Scientist: The target is a Fic family protein from Nocardia: MLPAPLLDLTAYIEPRRDRYYAGLLGVSTQGDWLSWFEFFLEVITEQAHDSLGRALRLDALRSELRGRVAKARSSALLPALIDELFRVPIISINGAKEALNVTHRSATLNLEKLVAAGILVEITRGRQRFFAAPEVLAVMSGEI

The starting minibinder is: DRERQERKRPEMQRVQNLVVTALSKEYRDFLDGRDPDEAEEEAEEAIEEMKELARRIVRAIEDGDDDDFNETLEEFEKKFL

A model of the two together, with the target as the first chain:
Amino acid sequence: MLPAPLLDLTAYIEPRRDRYYAGLLGVSTQGDWLSWFEFFLEVITEQAHDSLGRALRLDALRSELRGRVAKARSSALLPALIDELFRVPIISINGAKEALNVTHRSATLNLEKLVAAGILVEITRGRQRFFAAPEVLAVMSGEI
Amino acid sequence: DRERQERKRPEMQRVQNLVVTALSKEYRDFLDGRDPDEAEEEAEEAIEEMKELARRIVRAIEDGDDDDFNETLEEFEKKFL
Repeated sequence: MLPAPLLDLTAYIEPRRDRYYAGLLGVSTQGDWLSWFEFFLEVITEQAHDSLGRALRLDALRSELRGRVAKARSSALLPALIDELFRVPIISINGAKEALNVTHRSATLNLEKLVAAGILVEITRGRQRFFAAPEVLAVMSGEI
Repeated sequence: DRERQERKRPEMQRVQNLVVTALSKEYRDFLDGRDPDEAEEEAEEAIEEMKELARRIVRAIEDGDDDDFNETLEEFEKKFL
């Protein structure tokens, strides 16, 4: 599933707050639509560019992660679980069970295989076991 | 002043919506089945072309140049919509 490219402009407007307010004022007082459109195009295309770059990096990472498990893998469950991590990058055993339509034991074994492969890190909170994909999270957050 | 802004506002808002629609479509279409590095470069080129057409449409609205507006809008629609 591809992320929506234009959901939230706040992060792109904040560094440009003075120009944003000047642009709004210029339209309302002088009808200066050209200056406003230069601001608008800069903001929205930067967001689109970053979203596209992030989607491409996520797709590349998904292929790489699937490659890491391919040489020793004997079932379709590991690639399917990897694909799910791009929708749910912090997943519980029950989440994996439901996503793969398997038993709790099978979900646990496949999650543990991804931990052994260096793809997941287990985070336990109380009685609940969670598994995070740190490389996926880093790309999604814009850290890489 | 205010009256002039109000006459142009619907057309300017339409252009903004066209840009959003085009970016969303280009984003989805561009990722399908491509080499990631080439896809990113091609997207950057397409986005720059889209921005230039959008600037021309806005300028045509400001100048009241109906022929340039129609011609440029048609080009935008053919390439991106």

Colleague: Every structure and binding outcome here is computed rather than measured.

Scientist: The first round is V20A+N70D+K78E. Binder Val20 grazes target Phe40 and Ile44, while Asn70 and Lys78, in binder helix 3, make no steady contact. What happens?

Colleague: It ranks about the same, so the starting design remains the current lead. Ala20 still grazes Ile44, and the new acidic residues stay clear, suggesting little depends on these side chains.

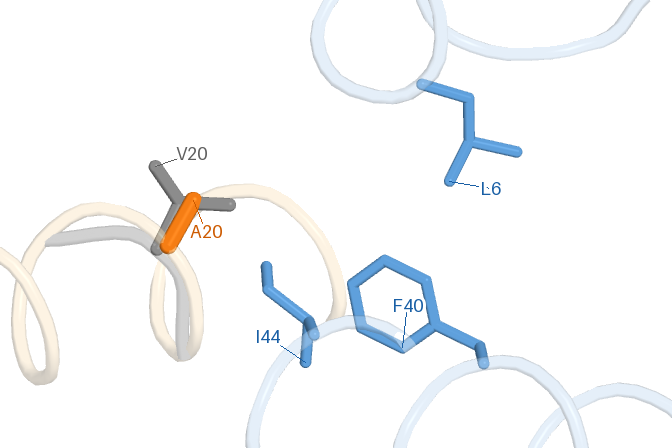
V20A, with the old side chain gray, the new one orange, and target Leu6, Phe40 and Ile44 blue. Dashes in these pictures mark polar contacts in a single prediction; a bond that most other predictions lack is treated as absent in the text.

Scientist: And M12K+Y27N, in helix 1? Met12 rests on target Trp33 and Phe37. Tyr27 hydrogen-bonds to the target backbone at Pro3 and Ser51 and contacts Pro5, Leu52 and Ala55.

Colleague: Predicted binding holds level, and the lead stays. Lys12 keeps only Trp33, and Asn27 loses the hydrogen bonds and packing. New contacts elsewhere may compensate.

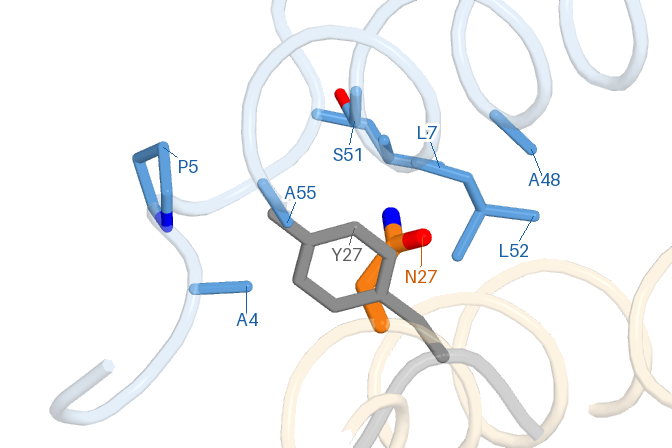
Y27N beside target Pro5, Ser51, Leu52 and Ala55.

Scientist: What about R9A+Q16M? Arg9 touches target Trp33, while Gln16 hydrogen-bonds to target Trp36 and lies against Phe37 and Phe40.

Colleague: The ranking is similar, so neither is kept. Ala9 still reaches Trp33. Met16 loses the hydrogen bond, perhaps offset by nonpolar contact with both phenylalanines.

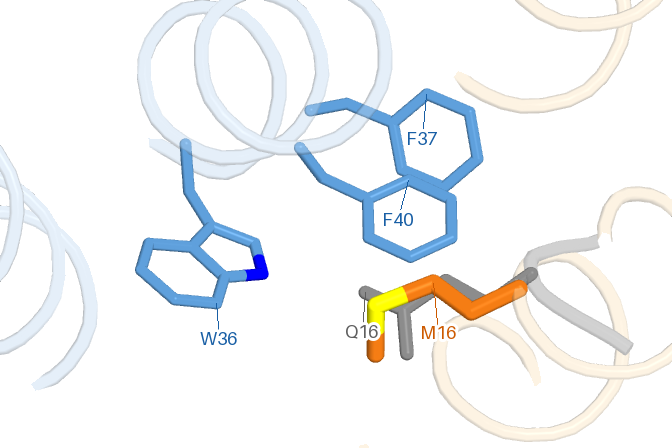
Q16M with target Trp36, Phe37 and Phe40.

Scientist: In R4Y+A39L, Arg4 has no steady contact, and Ala39, in helix 2, meets target Leu56.

Colleague: That ranks lower. Tyr4 finds no partner and Leu39 still meets Leu56, so the contacts don't explain the drop.

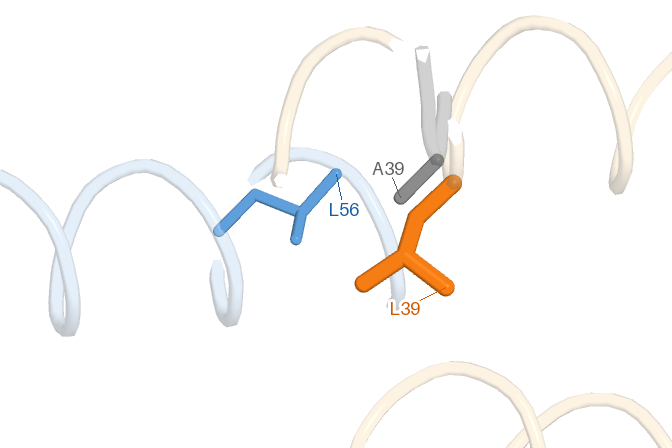
A39L next to target Leu56.

Scientist: How about S24R+R55M? Ser24 brushes target Leu6, and Arg55, in helix 2, forms a salt bridge with target Glu38.

Colleague: The pair is expected to enhance affinity and becomes the current lead. Arg24 only brushes target Pro3 and Pro5. Met55 gives up the salt bridge but nestles among target Leu34, Phe37, Glu38 and Leu41. Methionine plausibly suits that largely hydrophobic patch, though neither mutation is tested alone.

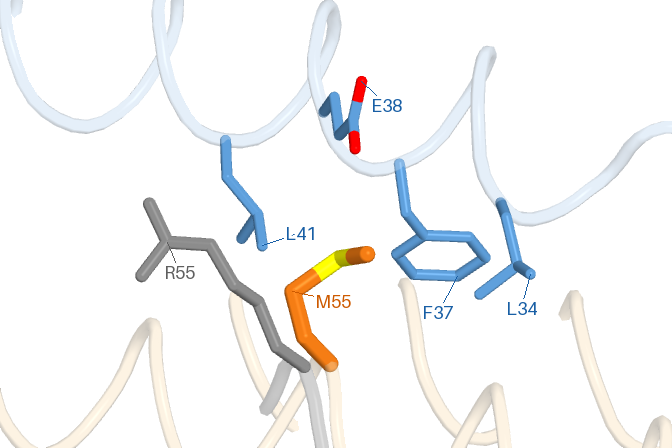
R55M among target Leu34, Phe37, Glu38 and Leu41.

Scientist: Next is R9I+L31M+V58I. Arg9 contacts target Trp33, Leu31 meets target Leu52 and Ala55, and Val58 sits against target Trp33, Leu34 and Phe37.

Colleague: Computed binding goes down. Ile9 hardly reaches Trp33, Ile58 loses it, and Met31 keeps only Ala55. Looser packing may be responsible.

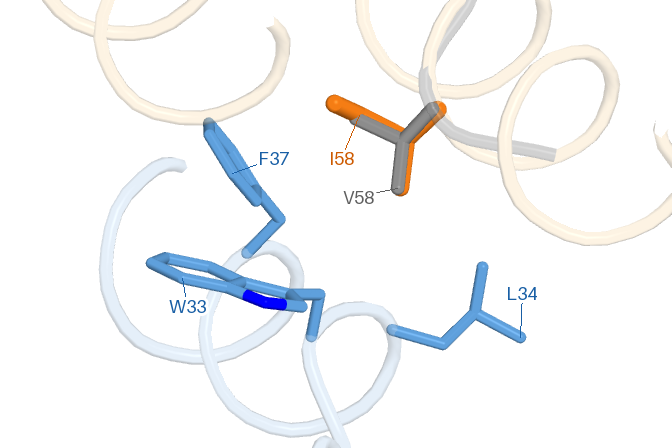
V58I with target Trp33, Leu34 and Phe37.

Scientist: And Q16M+V19T+K51N? Gln16 hydrogen-bonds to target Trp36, Val19 contacts target Phe40 and Leu41, and Lys51 touches target Thr45.

Colleague: Predicted binding is weaker. Met16 loses its hydrogen bond, Asn51 gains one to Thr45, and Thr19 merely skims target Leu41 and Ile44. Since Q16M is tolerated in an earlier combination, polar threonine on a hydrophobic surface or the shortened position 51 seems the likelier cause.

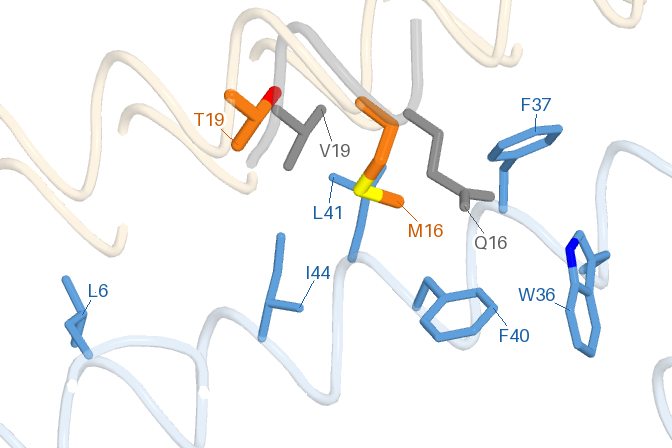
Q16M+V19T facing target Trp36, Phe37, Phe40, Leu41 and Ile44.

Scientist: What of Q5F+Q13N+P36E? Gln5 touches target Gly31, Gln13 has no steady contact, and Pro36, in a binder loop, grazes target Leu56.

Colleague: It ranks higher and becomes the current lead. Phe5 spreads across target Thr29, Gln30 and Gly31, while Asn13 and Glu36 make no steady contact. Binder Arg34 now reaches target Leu56 and Asp59. Either the broad ring or an adjusted loop could contribute.

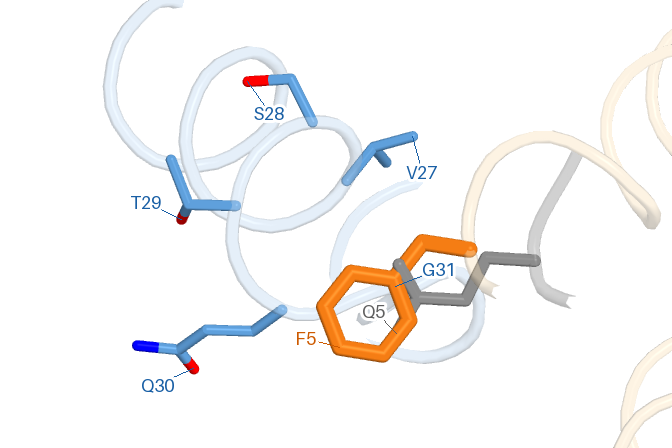
Q5F near target Thr29, Gln30 and Gly31.

Scientist: Consider V20A+L31Y. Val20 now rests on target Leu6, and Leu31 skims target Ala55.

Colleague: This is expected to be a far weaker binder. Ala20 meets target Ile44, Tyr31 meets target Leu52 and Leu56, and the binder shifts. The earlier tolerance of V20A casts suspicion on the tyrosine.

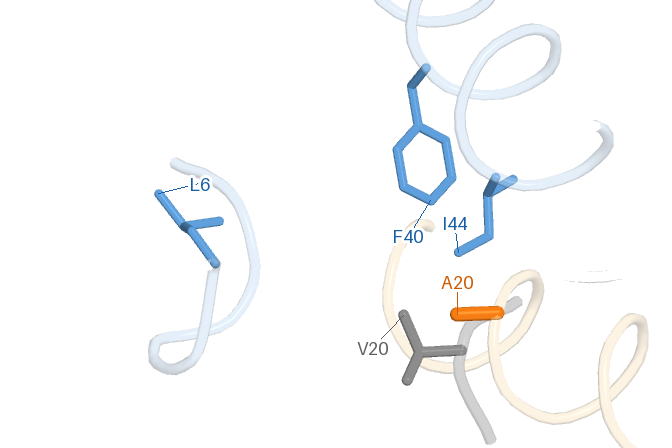
V20A with target Leu6, Phe40 and Ile44.

Scientist: And L18H+L31Y? Leu18 has no steady partner, and Leu31 has that light touch on target Ala55.

Colleague: It ranks far lower. His18 stays unengaged and Tyr31 presses on Ala55, while binder Tyr27 loses target Ala4 and Pro5, and binder Arg34 loses target Leu56. The larger ring may displace its neighbours.

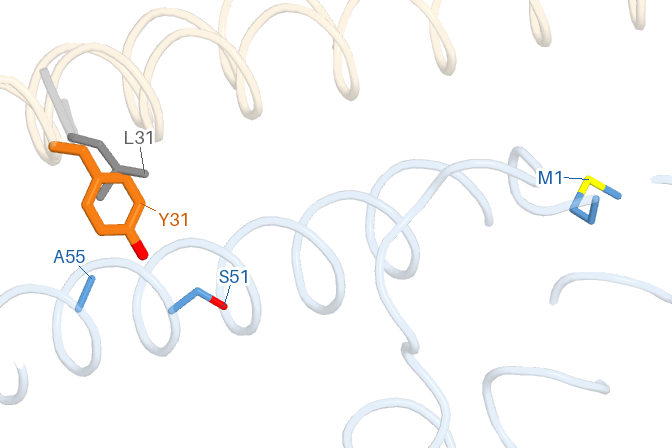
L31Y beside target Met1, Ser51 and Ala55.

Scientist: What does V15M+K51E do? Val15 lies against target Phe37, and Lys51 against target Leu41 and Thr45.

Colleague: Computed binding goes down sharply. The binder cannot be placed reliably, so its new contacts are unknown. Crowding at 15 or charge reversal at 51 are only guesses.

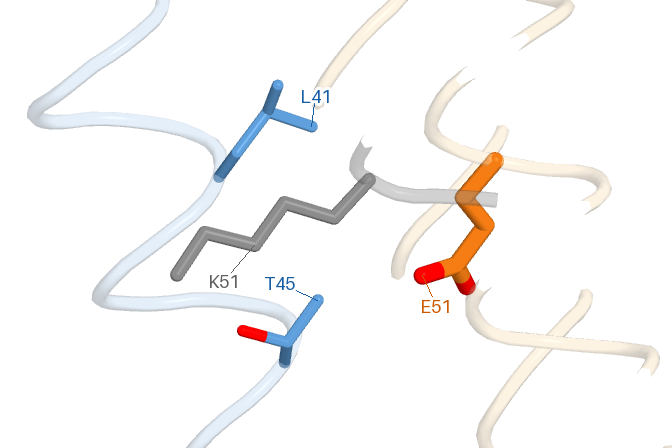
K51E, overlaid on the current lead's pose, with target Leu41 and Thr45.

Scientist: Then L31Y+E40M? Leu31 grazes target Ala55, and Glu40 contacts target Leu56.

Colleague: Predicted binding is far weaker. Tyr31 meets target Pro3 and Ala55, and Met40 adds target Leu52, but binder Arg34 loses Leu56 and its salt bridge to target Asp59. All three L31Y variants fall steeply, suggesting tyrosine is too bulky here, although it is never tested alone.

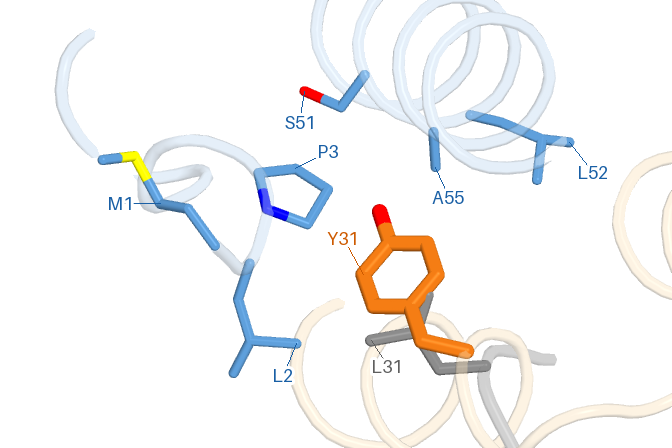
L31Y with target Pro3, Leu52 and Ala55.

Scientist: How does Q16K+R34K+E44R fare? Gln16 hydrogen-bonds to target Trp36, Arg34 pairs with target Asp59 near target Arg62, and Glu44 touches target His49.

Colleague: It ranks about level, leaving the lead unchanged. Lys16 loses the hydrogen bond, Lys34 preserves the salt bridge, and Arg44 hydrogen-bonds to His49. Gains and losses may cancel.

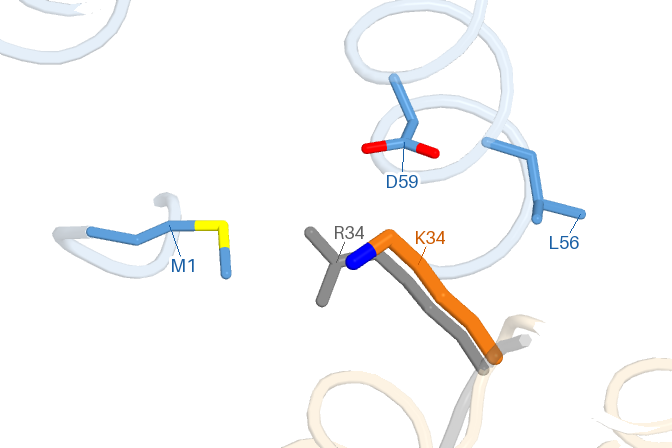
R34K near target Met1, Leu56 and Asp59.

Scientist: And Q16F+R34Y, replacing those same partners of target Trp36 and Asp59?

Colleague: That is expected to reduce affinity. Phe16 keeps target Phe37 and Phe40 without bonding to Trp36, and Tyr34 hydrogen-bonds to Asp59 in place of the salt bridge. Losing the positive charge may matter, as may the rigid ring at 16.

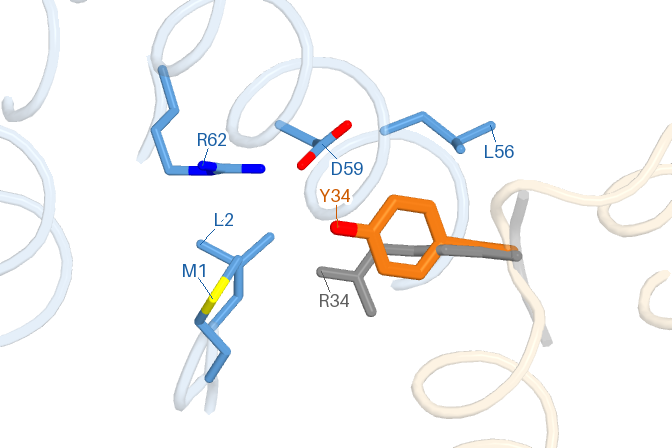
R34Y with target Leu56, Asp59 and Arg62.

Scientist: What about F5Q+V20F? Phe5 covers target Thr29 through Gly31, and Val20 touches target Leu6.

Colleague: Computed binding is essentially unchanged, so the lead stays. Gln5 retains only Gly31, while Phe20 reaches target Leu9, Phe40 and Ile44. One ring may compensate for the other, or neither may matter much.

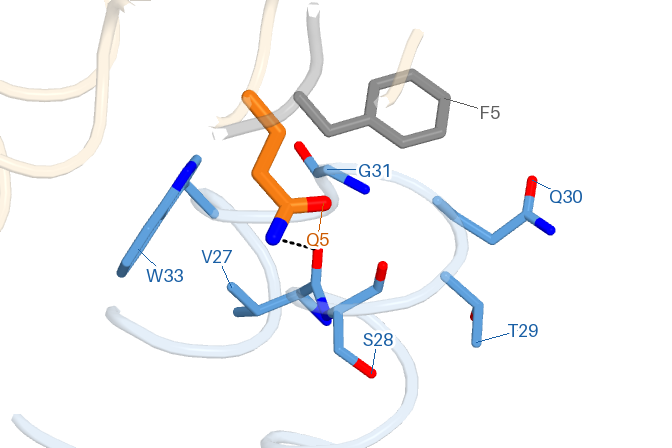
F5Q beside target Thr29, Gln30 and Gly31.

Scientist: And L23I+I47V+E62Q? Leu23 contacts target Ile44, Ile47 sits among target Thr45, Ala48, His49 and Leu52, and Glu62 skims target Gly31, Trp33 and Leu34.

Colleague: It ranks lower. Gln62 hydrogen-bonds to the Gly31 backbone and rests on Trp33, but Ile23 and Val47 make only glancing contact. The lost hydrophobic packing probably outweighs that gain.

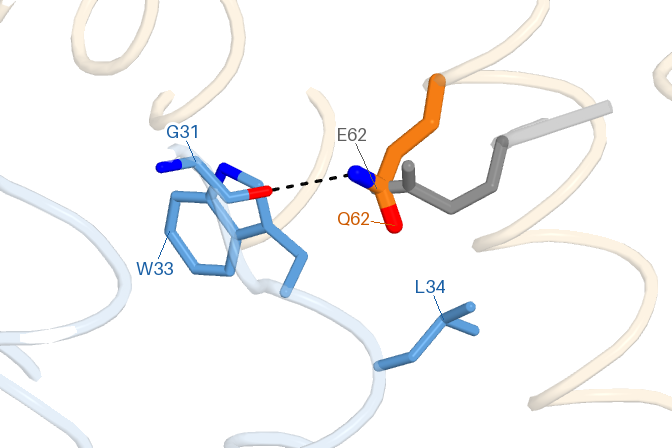
E62Q with target Gly31, Trp33 and Leu34.

Scientist: Which design is best overall?

Colleague: The one carrying Q5F+Q13N+S24R+P36E+R55M. It ranks far higher than the start, with a confidently predicted interface: DRERFERKRPEMNRVQNLVVTALRKEYRDFLDGRDEDEAEEEAEEAIEEMKELAMRIVRAIEDGDDDDFNETLEEFEKKFL

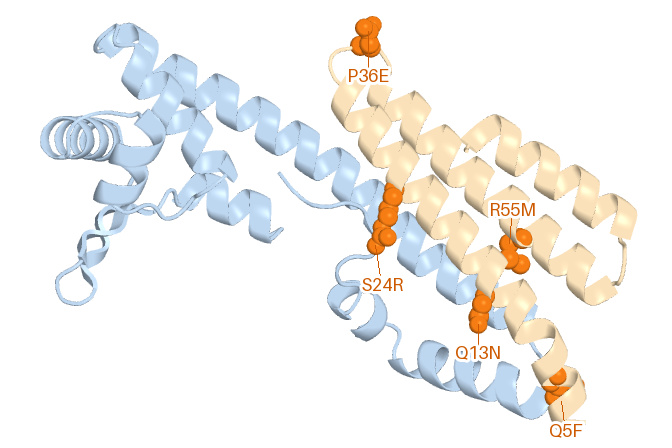
The final complex, with the target pale blue, the binder pale orange and the mutated side chains as orange spheres.

Scientist: So what does this target want from a binder?

Colleague: The predictions favor two helices presenting a mostly hydrophobic face. Binder Met12, Val15, Val19, Met55 and Val58 cover target Trp33, Leu34, Phe37 and Leu41. Farther along, binder Leu23, Phe30 and Ile47 cover target Ile44, Ala48, Leu52 and Leu56. At the edge, they favor a positive residue at binder position 34, facing target Asp59, and possibly an aromatic ring at 5. Binder positions 12, 16, 20 and 27 accept some substitution.

They disfavor tyrosine at 31 most consistently, along with V15M+K51E and combinations that make 19 polar, replace Lys51, or loosen packing at 23, 47 or 58. Because the mutations always come in groups, each single-position preference remains an inference.